What a small fungal protein asks of a nanobody

The target is a putative secreted in xylem 5 protein from Botryosphaeriaceae, a family of fungi; the sequence shown may be one domain of it. The binder is a nanobody, a single antibody domain that reaches its target mainly through three loops: CDR1, CDR2 and CDR3.

Target sequence: MQFSATLLALTAVAATHFGFAAARQHAHCACQAASGGEVDAVVTAMVVQYNPNKWELASTPSTLEQGAHFAGTYAIPKSGSIDGDDFYNQCKEYGAADSTCF
Starting nanobody: QVQLQESGGGLVQAGGSLRLTCALSERTLSSKAMGWFRQPPGKEREFVASLYLDLGLTHYTDSVKGRFTISRDNAENTLYLQMNSLKTEDTAVYYCAAILKPRRFRAESVDYWGQGTQVTVSS

Predicted starting complex, target first:
């Protein structure tokens, strides 16, 4: 049934994006030198430098009081939110081991 | 073919200074990350300092921070390492290194290595 396939496709797309996007959509992201490790301010700056239409550096470092799991230099979105998988892939591209978001 | 050429090493007393130079070639002029490693006697090559050309940022290993300064002269196509307040533990062969693409400066990502220059710090 084309109506059923269309609804299933919308549900699958929504579930995929809702599952990944909702869990991976963030206000702040940074690259990490190691998984569970400190923020890598250099690679975070590279990610922003080479994705200037998506992201910018936050004007001040993020703190634990603000909700960061790791204090340091974070990117923020120029509009909307940050896709955590996209940011993670860029961190890996420029030589970080992981990313952390809040 | 030599794409990075170090010079300026030598023997110096503790507390002294040296300035290492690294001449770039046509292939290394457009590098996005550059820096220095060193190999102390009997030890593995270790990171010293890096310069990220598009960002204008520098980074140093903790043991040299405040004593060493990395810089680049674009008119002379030369990378420098100014080494002040030298200690005997700074004794090593110093290597210039370049990465063409923007990447975190680490040995595994280096595209071009210099041949090394000996620095010996006597007590």

Residues are numbered sequentially along each chain as shown. Every structure here, and every rise, fall or standstill in binding, is a computed estimate, not a measurement. Whether any of these designs really binds is unknown.

The modelled site is built around a target helix carrying Val42, Val43, Ala45, Met46, Gln49 and Tyr50. Beside it lie Asp40 in a loop, Glu93 and Tyr94 in a second helix, and Gly95 just after. The site thus mixes a greasy helix face with a few polar spots. In the starting design, CDR2 covers the greasy face and CDR3 reaches the polar edge. Each variant below is made from the running best at that point.

Problem: Tyr52 in CDR2 lies against the target's Val42 and Met46. Can a greasy side chain without a ring do the same work? The swap is Tyr52 to Ile.

Solution: The swap is predicted to weaken binding, so the starting design remains the running best. Ile52 keeps Met46 but loses Val42. Binder residues Leu55 and His59 pick up Tyr50 and Val42, without making up the difference. The likely reason is that isoleucine is smaller than tyrosine and has no aromatic ring.

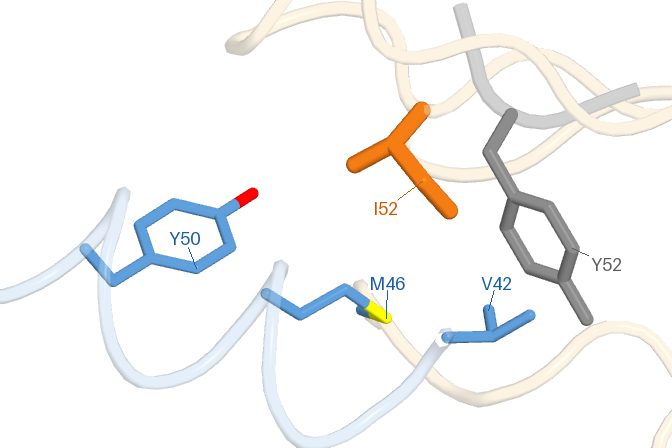
Tyr52 to Ile beside target residues Val42, Met46 and Tyr50, with the old side chain gray, the new one orange and the target's residues blue. Throughout, dashed lines are the polar contacts of just the one model drawn; the text follows the consensus of the predictions, so the two can differ.

Problem: Leu55 in CDR2 covers Ala45, Met46 and Gln49, while Arg103 in CDR3 hydrogen-bonds to the backbone of Glu93. What if both become smaller polar residues, Leu55 to Ser and Arg103 to His?

Solution: Predicted binding is about level, and the running best stays. Ser55 has no lasting contact with the target, but His103 now sits against Tyr94 and Gly95. Perhaps the aromatic histidine offsets the lost leucine contacts, though the pair cannot show each swap's share.

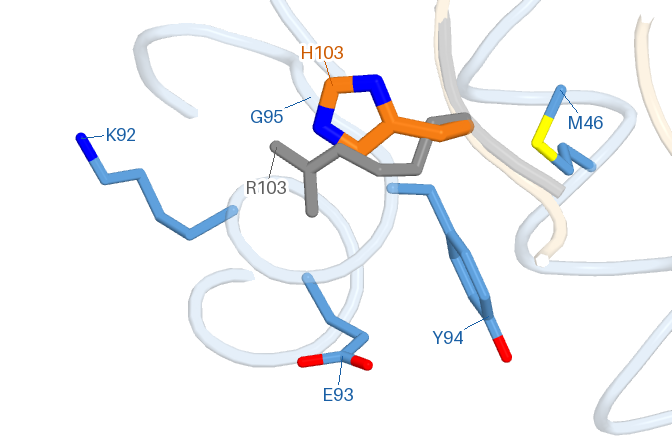
Arg103 to His near target residues Glu93, Tyr94 and Gly95.

Problem: Arg104 in CDR3 forms a salt bridge with Asp40, touches Val42, Val43 and Gly95, and shares a backbone-to-backbone hydrogen bond with Tyr94. Can it lose its charge while Leu55 changes shape? The swaps are Leu55 to Ile and Arg104 to Met.

Solution: Together they are predicted to weaken binding, and the running best is unchanged. Ile55 keeps Met46 and Gln49 but drops Ala45. Met104 keeps the backbone bond and touches Asp40 and Val43, but the salt bridge is gone. An uncharged methionine cannot replace it, which probably contributes.

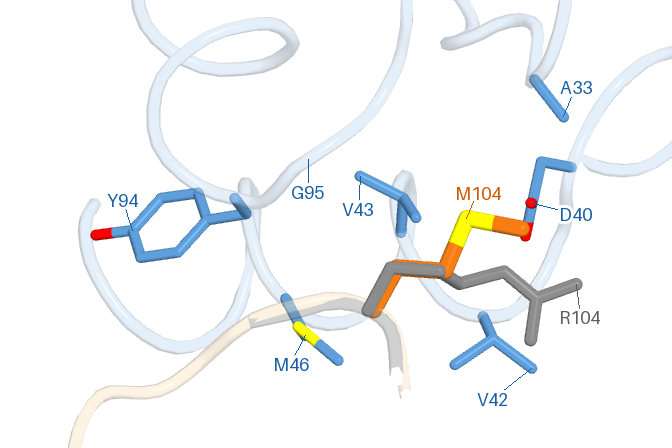
Arg104 to Met near target residues Asp40, Val42, Val43 and Tyr94.

Problem: Tyr52 and Leu55 both cover the greasy helix face. Can two other greasy residues share that job, with Tyr52 to Val and Leu55 to Met?

Solution: This variant is predicted to weaken binding severely, and it is not carried forward. The model settles on no trustworthy pose, so there are no new contacts to read. Valine is much smaller than tyrosine and may leave the helix face poorly covered, but the fault could lie with either swap.

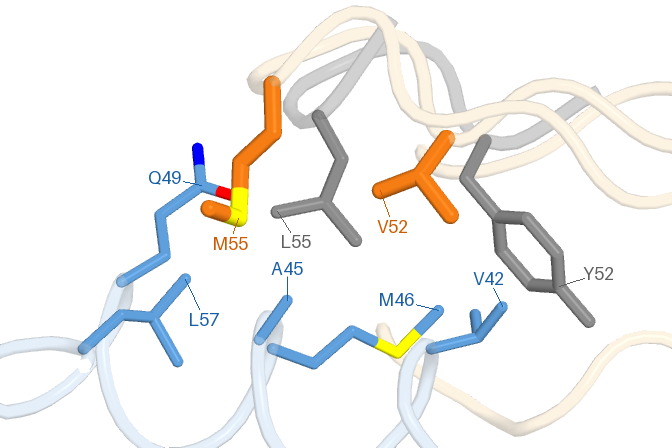
Tyr52 to Val and Leu55 to Met beside target residues Val42, Ala45, Met46 and Gln49.

Problem: Pro102 in CDR3 rests against Tyr50 and Tyr94, next to Arg103 and its bond to Glu93's backbone. Would a bulkier greasy residue and a slimmer positive one fit? The swaps are Pro102 to Leu and Arg103 to Lys.

Solution: The pair is predicted to weaken binding, leaving the running best in place. The whole pose moves. Leu102 now meets Ala45 and Met46, and its backbone bonds to Gln49, while Lys103 only grazes Met46. Leu55 gains Val42, but Tyr52 loses Met46 and Asp54 loses its hydrogen bond and its contact with Tyr50. Leucine's bulk may favor this other placement.

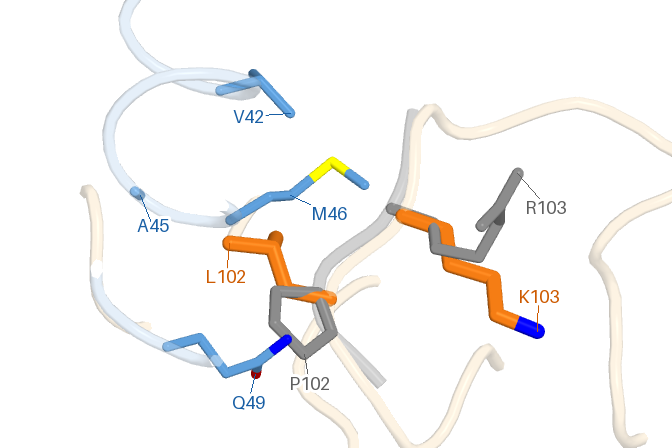
Pro102 to Leu and Arg103 to Lys near target residues Ala45, Met46 and Gln49, with the old binder laid onto the new pose.

Problem: Asp54 in CDR2 hydrogen-bonds to Tyr50 and rests against it, close to Tyr52 on Val42 and Met46. What happens if the charge moves and the ring changes place, with Tyr52 to Arg and Asp54 to Tyr?

Solution: Binding is predicted to weaken drastically, and the running best holds. No reliable pose emerges. A positive charge at 52 would face greasy valine and methionine, a plausible mismatch, though the swap at 54 could be just as much to blame.

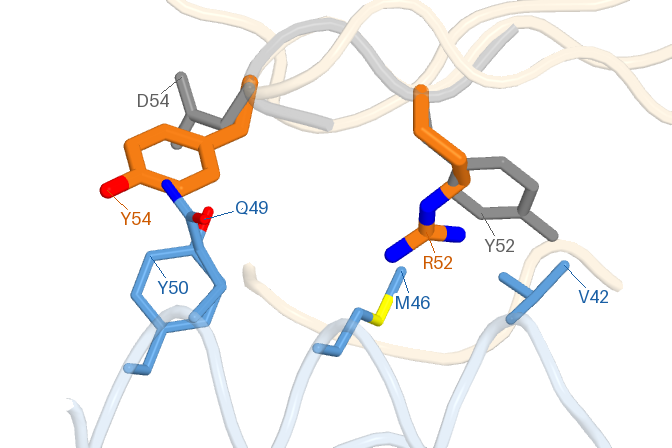
Tyr52 to Arg and Asp54 to Tyr near target residues Val42, Met46 and Tyr50, laid onto the earlier design's pose.

Problem: Can the loops take prolines? Leu55, on Ala45, Met46 and Gln49, changes to Pro, as does Arg106 in CDR3, which hydrogen-bonds to the backbone of Gly95.

Solution: The double swap is predicted to weaken binding by a wide margin and is set aside. The modelled complex has no dependable arrangement. Proline stiffens a chain, and at 106 it cannot supply arginine's side-chain hydrogen bond; either effect might matter.

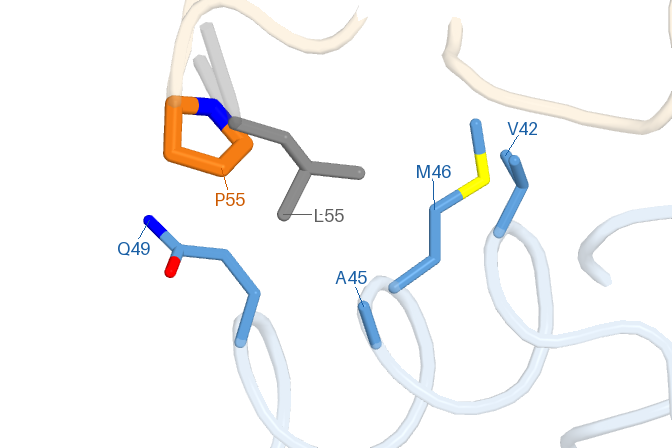
Leu55 to Pro near target residues Val42, Ala45, Met46 and Gln49, laid onto the earlier design's pose.

Problem: Leu57 in CDR2 only brushes Ala45. Could a longer, more flexible greasy residue reach further, while a lysine takes over Arg103's bond to Glu93's backbone? The swaps are Leu57 to Met and Arg103 to Lys.

Solution: This variant is predicted to strengthen binding and becomes the new running best. Met57 now lies against Val42, and Lys103 keeps the hydrogen bond. Added greasy contact at 57 is a reasonable explanation, but the two swaps were not separated.

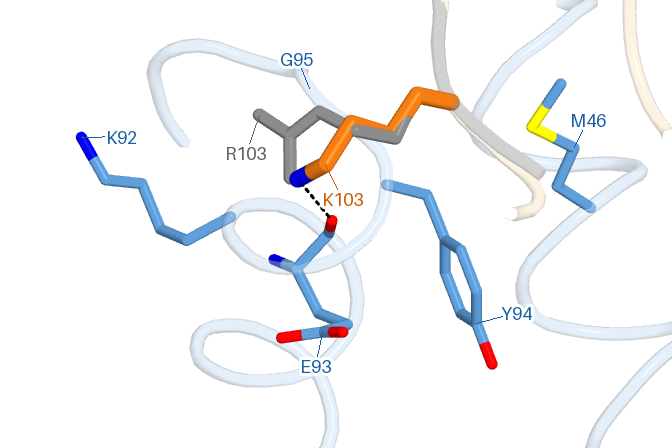
Arg103 to Lys near target residues Glu93, Tyr94 and Gly95.

Problem: Pro102 touches Tyr50 and Tyr94, and Arg104 holds Asp40 in a salt bridge. Can the charge at 104 be reversed alongside a change at 102? The swaps are Pro102 to Val and Arg104 to Glu.

Solution: It is predicted to weaken binding greatly, so the running best keeps its place. The model gives no pose worth trusting. Glu104 would bring a negative charge towards the negative Asp40, and repulsion is a likely part of the trouble.

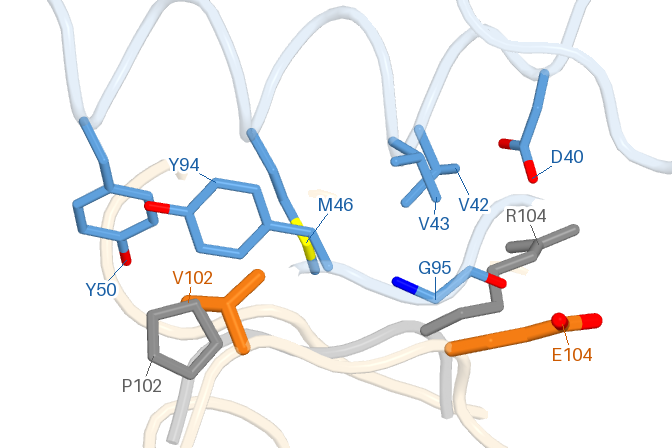
Pro102 to Val and Arg104 to Glu near target residues Asp40, Val43, Tyr50 and Tyr94, laid onto the earlier design's pose.

Problem: Does Asp54 need its charge and short length, or is a hydrogen bond to Tyr50 enough? This swap stands alone: Asp54 to Gln.

Solution: It is predicted to weaken binding sharply, and the running best is kept. Gln54 still hydrogen-bonds to Tyr50 but no longer rests against it, and Arg104 loses Val42. Glutamine is longer and uncharged, so the bond alone seems not to be enough.

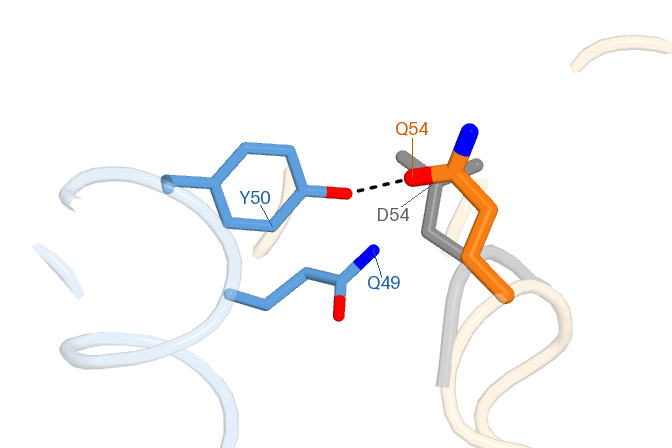
Asp54 to Gln beside target residues Gln49 and Tyr50.

Problem: How much side chain do 102 and 103 need? Pro102, on Tyr50 and Tyr94, shrinks to Ala, and Lys103, bonded to Glu93's backbone, is swapped to Asn.

Solution: Together they are predicted to weaken binding by a large amount, and the running best does not change. No firm pose comes out of the model. Alanine offers less surface than proline and asparagine is shorter than lysine, so lost reach is possible at both positions.

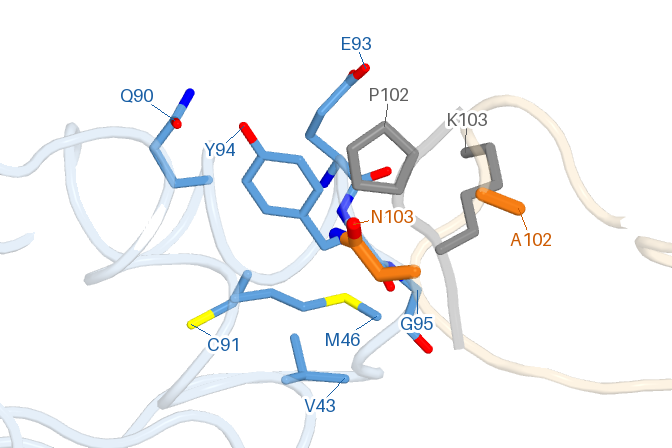
Pro102 to Ala and Lys103 to Asn near target residues Glu93, Tyr94 and Gly95, laid onto the earlier design's pose.

Problem: Can Asp54 turn greasy while Arg104 keeps its charge in another form? Asp54, bonded to Tyr50, changes to Leu; Arg104, paired with Asp40, changes to Lys.

Solution: The pair is predicted to weaken binding heavily and goes no further. The pose is too uncertain to read. Lys104 keeps the positive charge, whereas Leu54 can make no side-chain hydrogen bond to Tyr50, which makes position 54 the likelier suspect, though not a proven one.

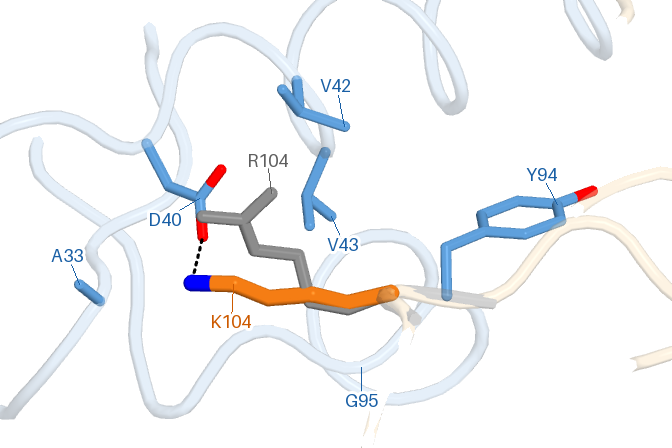
Arg104 to Lys near target residues Asp40, Val42, Val43 and Tyr94.

Problem: What if Asp54 keeps its charge but grows longer, while Tyr52 loses its ring? The swaps are Tyr52 to Ser, facing Val42 and Met46, and Asp54 to Glu, facing Tyr50.

Solution: Binding is again predicted to weaken severely, and the running best stands. The model cannot place this variant with confidence. Serine is small and polar, a poor stand-in for tyrosine against a greasy surface, but the longer Glu54 may also contribute.

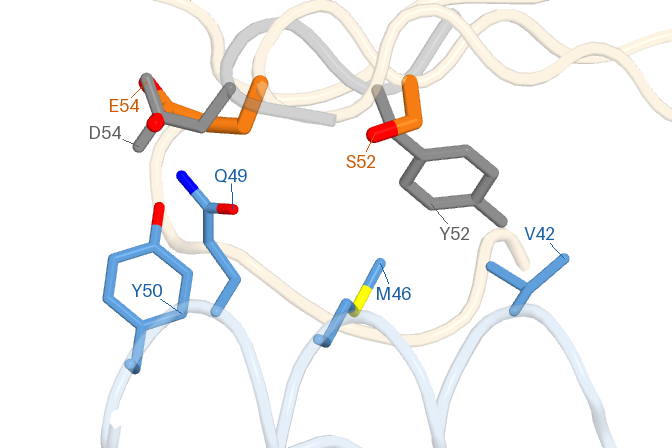
Tyr52 to Ser and Asp54 to Glu beside target residues Val42, Met46 and Tyr50.

Problem: Are both CDR3 arginines needed as arginines? Arg104, with its salt bridge to Asp40, changes to Lys, and Arg106, bonded to Gly95's backbone, changes to Leu.

Solution: Predicted binding is roughly unchanged, and the running best is retained. Lys104 keeps the salt bridge, the backbone bond to Tyr94 and the contacts with Val43 and Gly95, losing only Val42. Leu106 gives up its hydrogen bond and merely skims Gly95. The preserved positive charge at 104 may be what keeps the level steady.

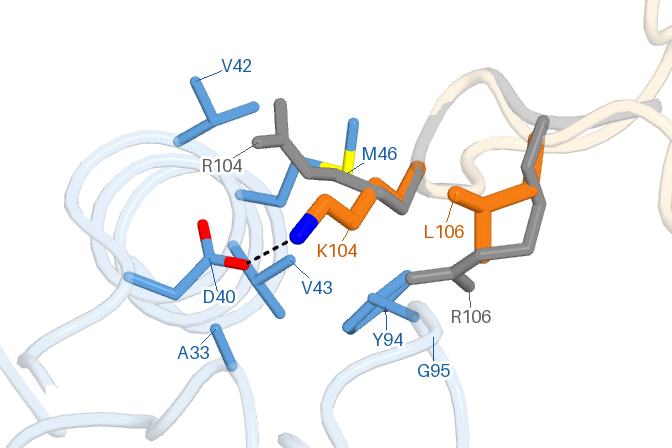
Arg104 to Lys and Arg106 to Leu near target residues Asp40, Val43, Tyr94 and Gly95.

Problem: Asparagine is nearly the same size as aspartate but carries no charge. Can it replace Asp54 at Tyr50? The only swap is Asp54 to Asn.

Solution: This variant is predicted to weaken binding strongly, and the running best remains. Yet Asn54 keeps both the hydrogen bond and the contact with Tyr50, and Arg104 still touches Asp40. The contacts don't explain the drop; the lost negative charge is the obvious difference.

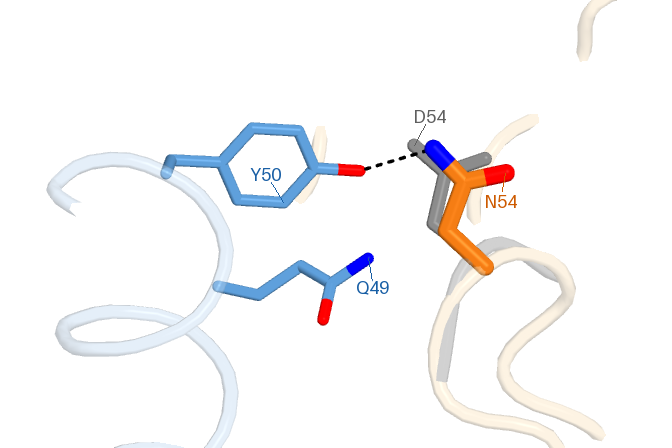
Asp54 to Asn beside target residues Gln49 and Tyr50.

Problem: Does histidine suit 103 in the current design? Lys103, bonded to Glu93's backbone, changes to His, and Ser31 in CDR1, which has no steady target contact, changes to Ala.

Solution: The pair is predicted to strengthen binding and is the new running best. His103 trades the hydrogen bond for contact with Tyr94 and Gly95, while Ala31 still touches nothing steadily. An aromatic side chain next to Tyr94 is a plausible source of the gain, but a share for Ala31 cannot be excluded.

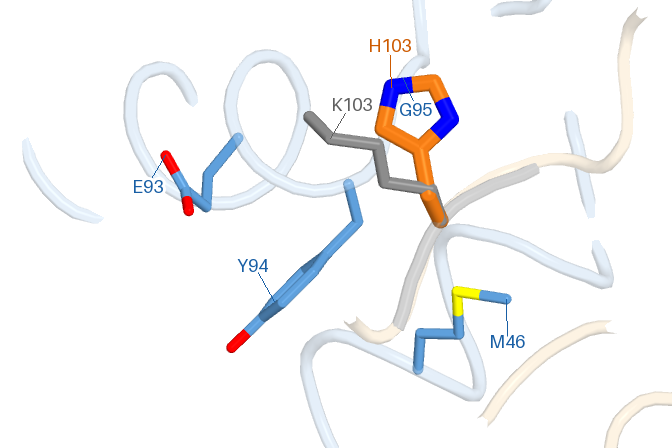
Lys103 to His near target residues Glu93, Tyr94 and Gly95.

Problem: Can a large ring at 55 make up for losing the one at 52? Tyr52, on Val42 and Met46, changes to Asp, and Leu55, on Ala45, Met46 and Gln49, changes to Phe.

Solution: It is predicted to weaken binding very markedly, so the running best carries on. Phe55 reaches Gln49 and Tyr50 but leaves Ala45 and Met46. Asp52 barely meets Tyr50, and Met57 moves from Val42 to Gln49. A charged aspartate is a poor match for the greasy patch Tyr52 had covered, a likely factor.

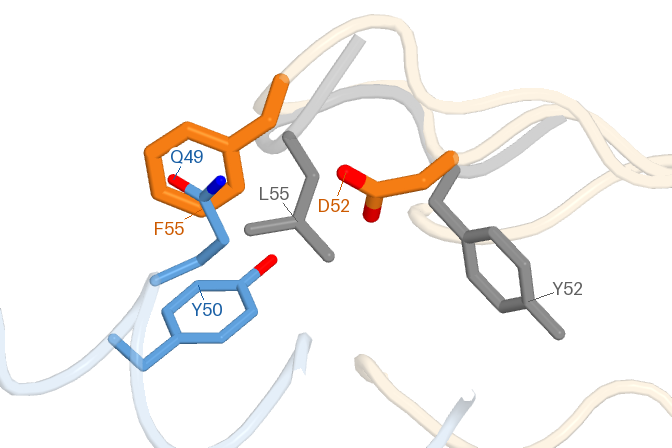
Tyr52 to Asp and Leu55 to Phe beside target residues Gln49 and Tyr50, with the old binder laid onto the new pose.

Problem: His59, at the far end of CDR2, rests against Val42. Would a smaller, greasy residue do better there? The single swap is His59 to Val.

Solution: The swap is predicted to strengthen binding, and it becomes the running best. Val59 actually touches Val42 less than histidine did, so the contacts don't account for the gain. A nonpolar side chain beside a nonpolar valine may simply be more at ease.

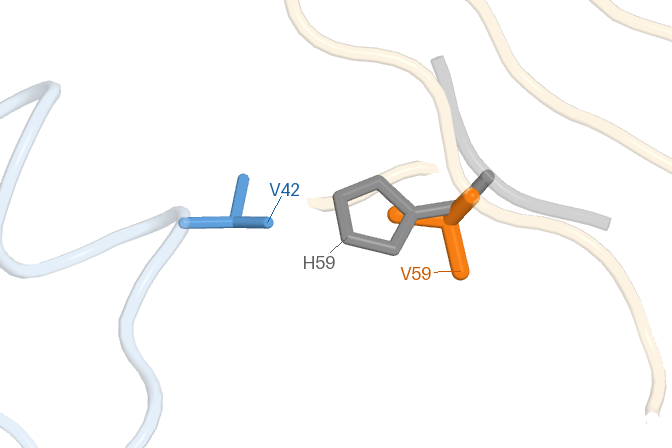
His59 to Val beside target residue Val42.

That last variant is the overall best. It differs from the start by four swaps: Ser31 to Ala, Leu57 to Met, His59 to Val and Arg103 to His. It is predicted to bind far more strongly than the starting design, with a confidently modelled interface.

Final nanobody: QVQLQESGGGLVQAGGSLRLTCALSERTLSAKAMGWFRQPPGKEREFVASLYLDLGMTVYTDSVKGRFTISRDNAENTLYLQMNSLKTEDTAVYYCAAILKPHRFRAESVDYWGQGTQVTVSS

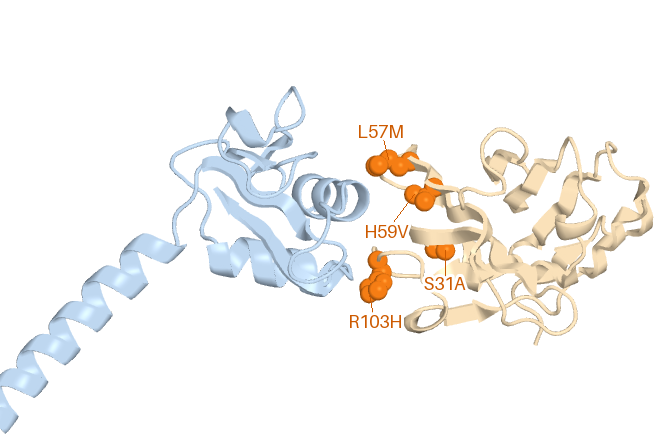
The whole final complex, with the target pale blue, the binder pale orange and the side chains that differ from the start shown as orange spheres.

What does this target want from a binder? The predictions favor a greasy, well-fitted CDR2 over the helix. Tyr52 covers Val42 and Met46, and no replacement tried there held up, though only isoleucine was tested alone. Leu55 covers Ala45, Met46 and Gln49; serine held level alongside a change at 103, while the other replacements fell in pairs. Methionine at 57 and valine at 59 appear in the best design, and valine's benefit was seen on its own.

Asp54 is the strictest position. Glutamine and asparagine each cost a great deal alone despite keeping the hydrogen bond to Tyr50, so the predictions favor a short, negatively charged residue there.

In CDR3, Pro102 is best left alone, as every variant that changed it lost ground, always with a partner swap. Position 103 accepts arginine, lysine or histidine, with histidine in the best design. Position 104 should stay positive to pair with Asp40: lysine held level in one pair, while methionine and glutamate sat in losing ones. Arg106 looks more flexible, since leucine was tolerated beside Lys104, but proline appeared only in a failed pair.

The things to avoid are polar or charged residues facing Val42 and Met46, a lost charge at 54, and a negative charge near Asp40.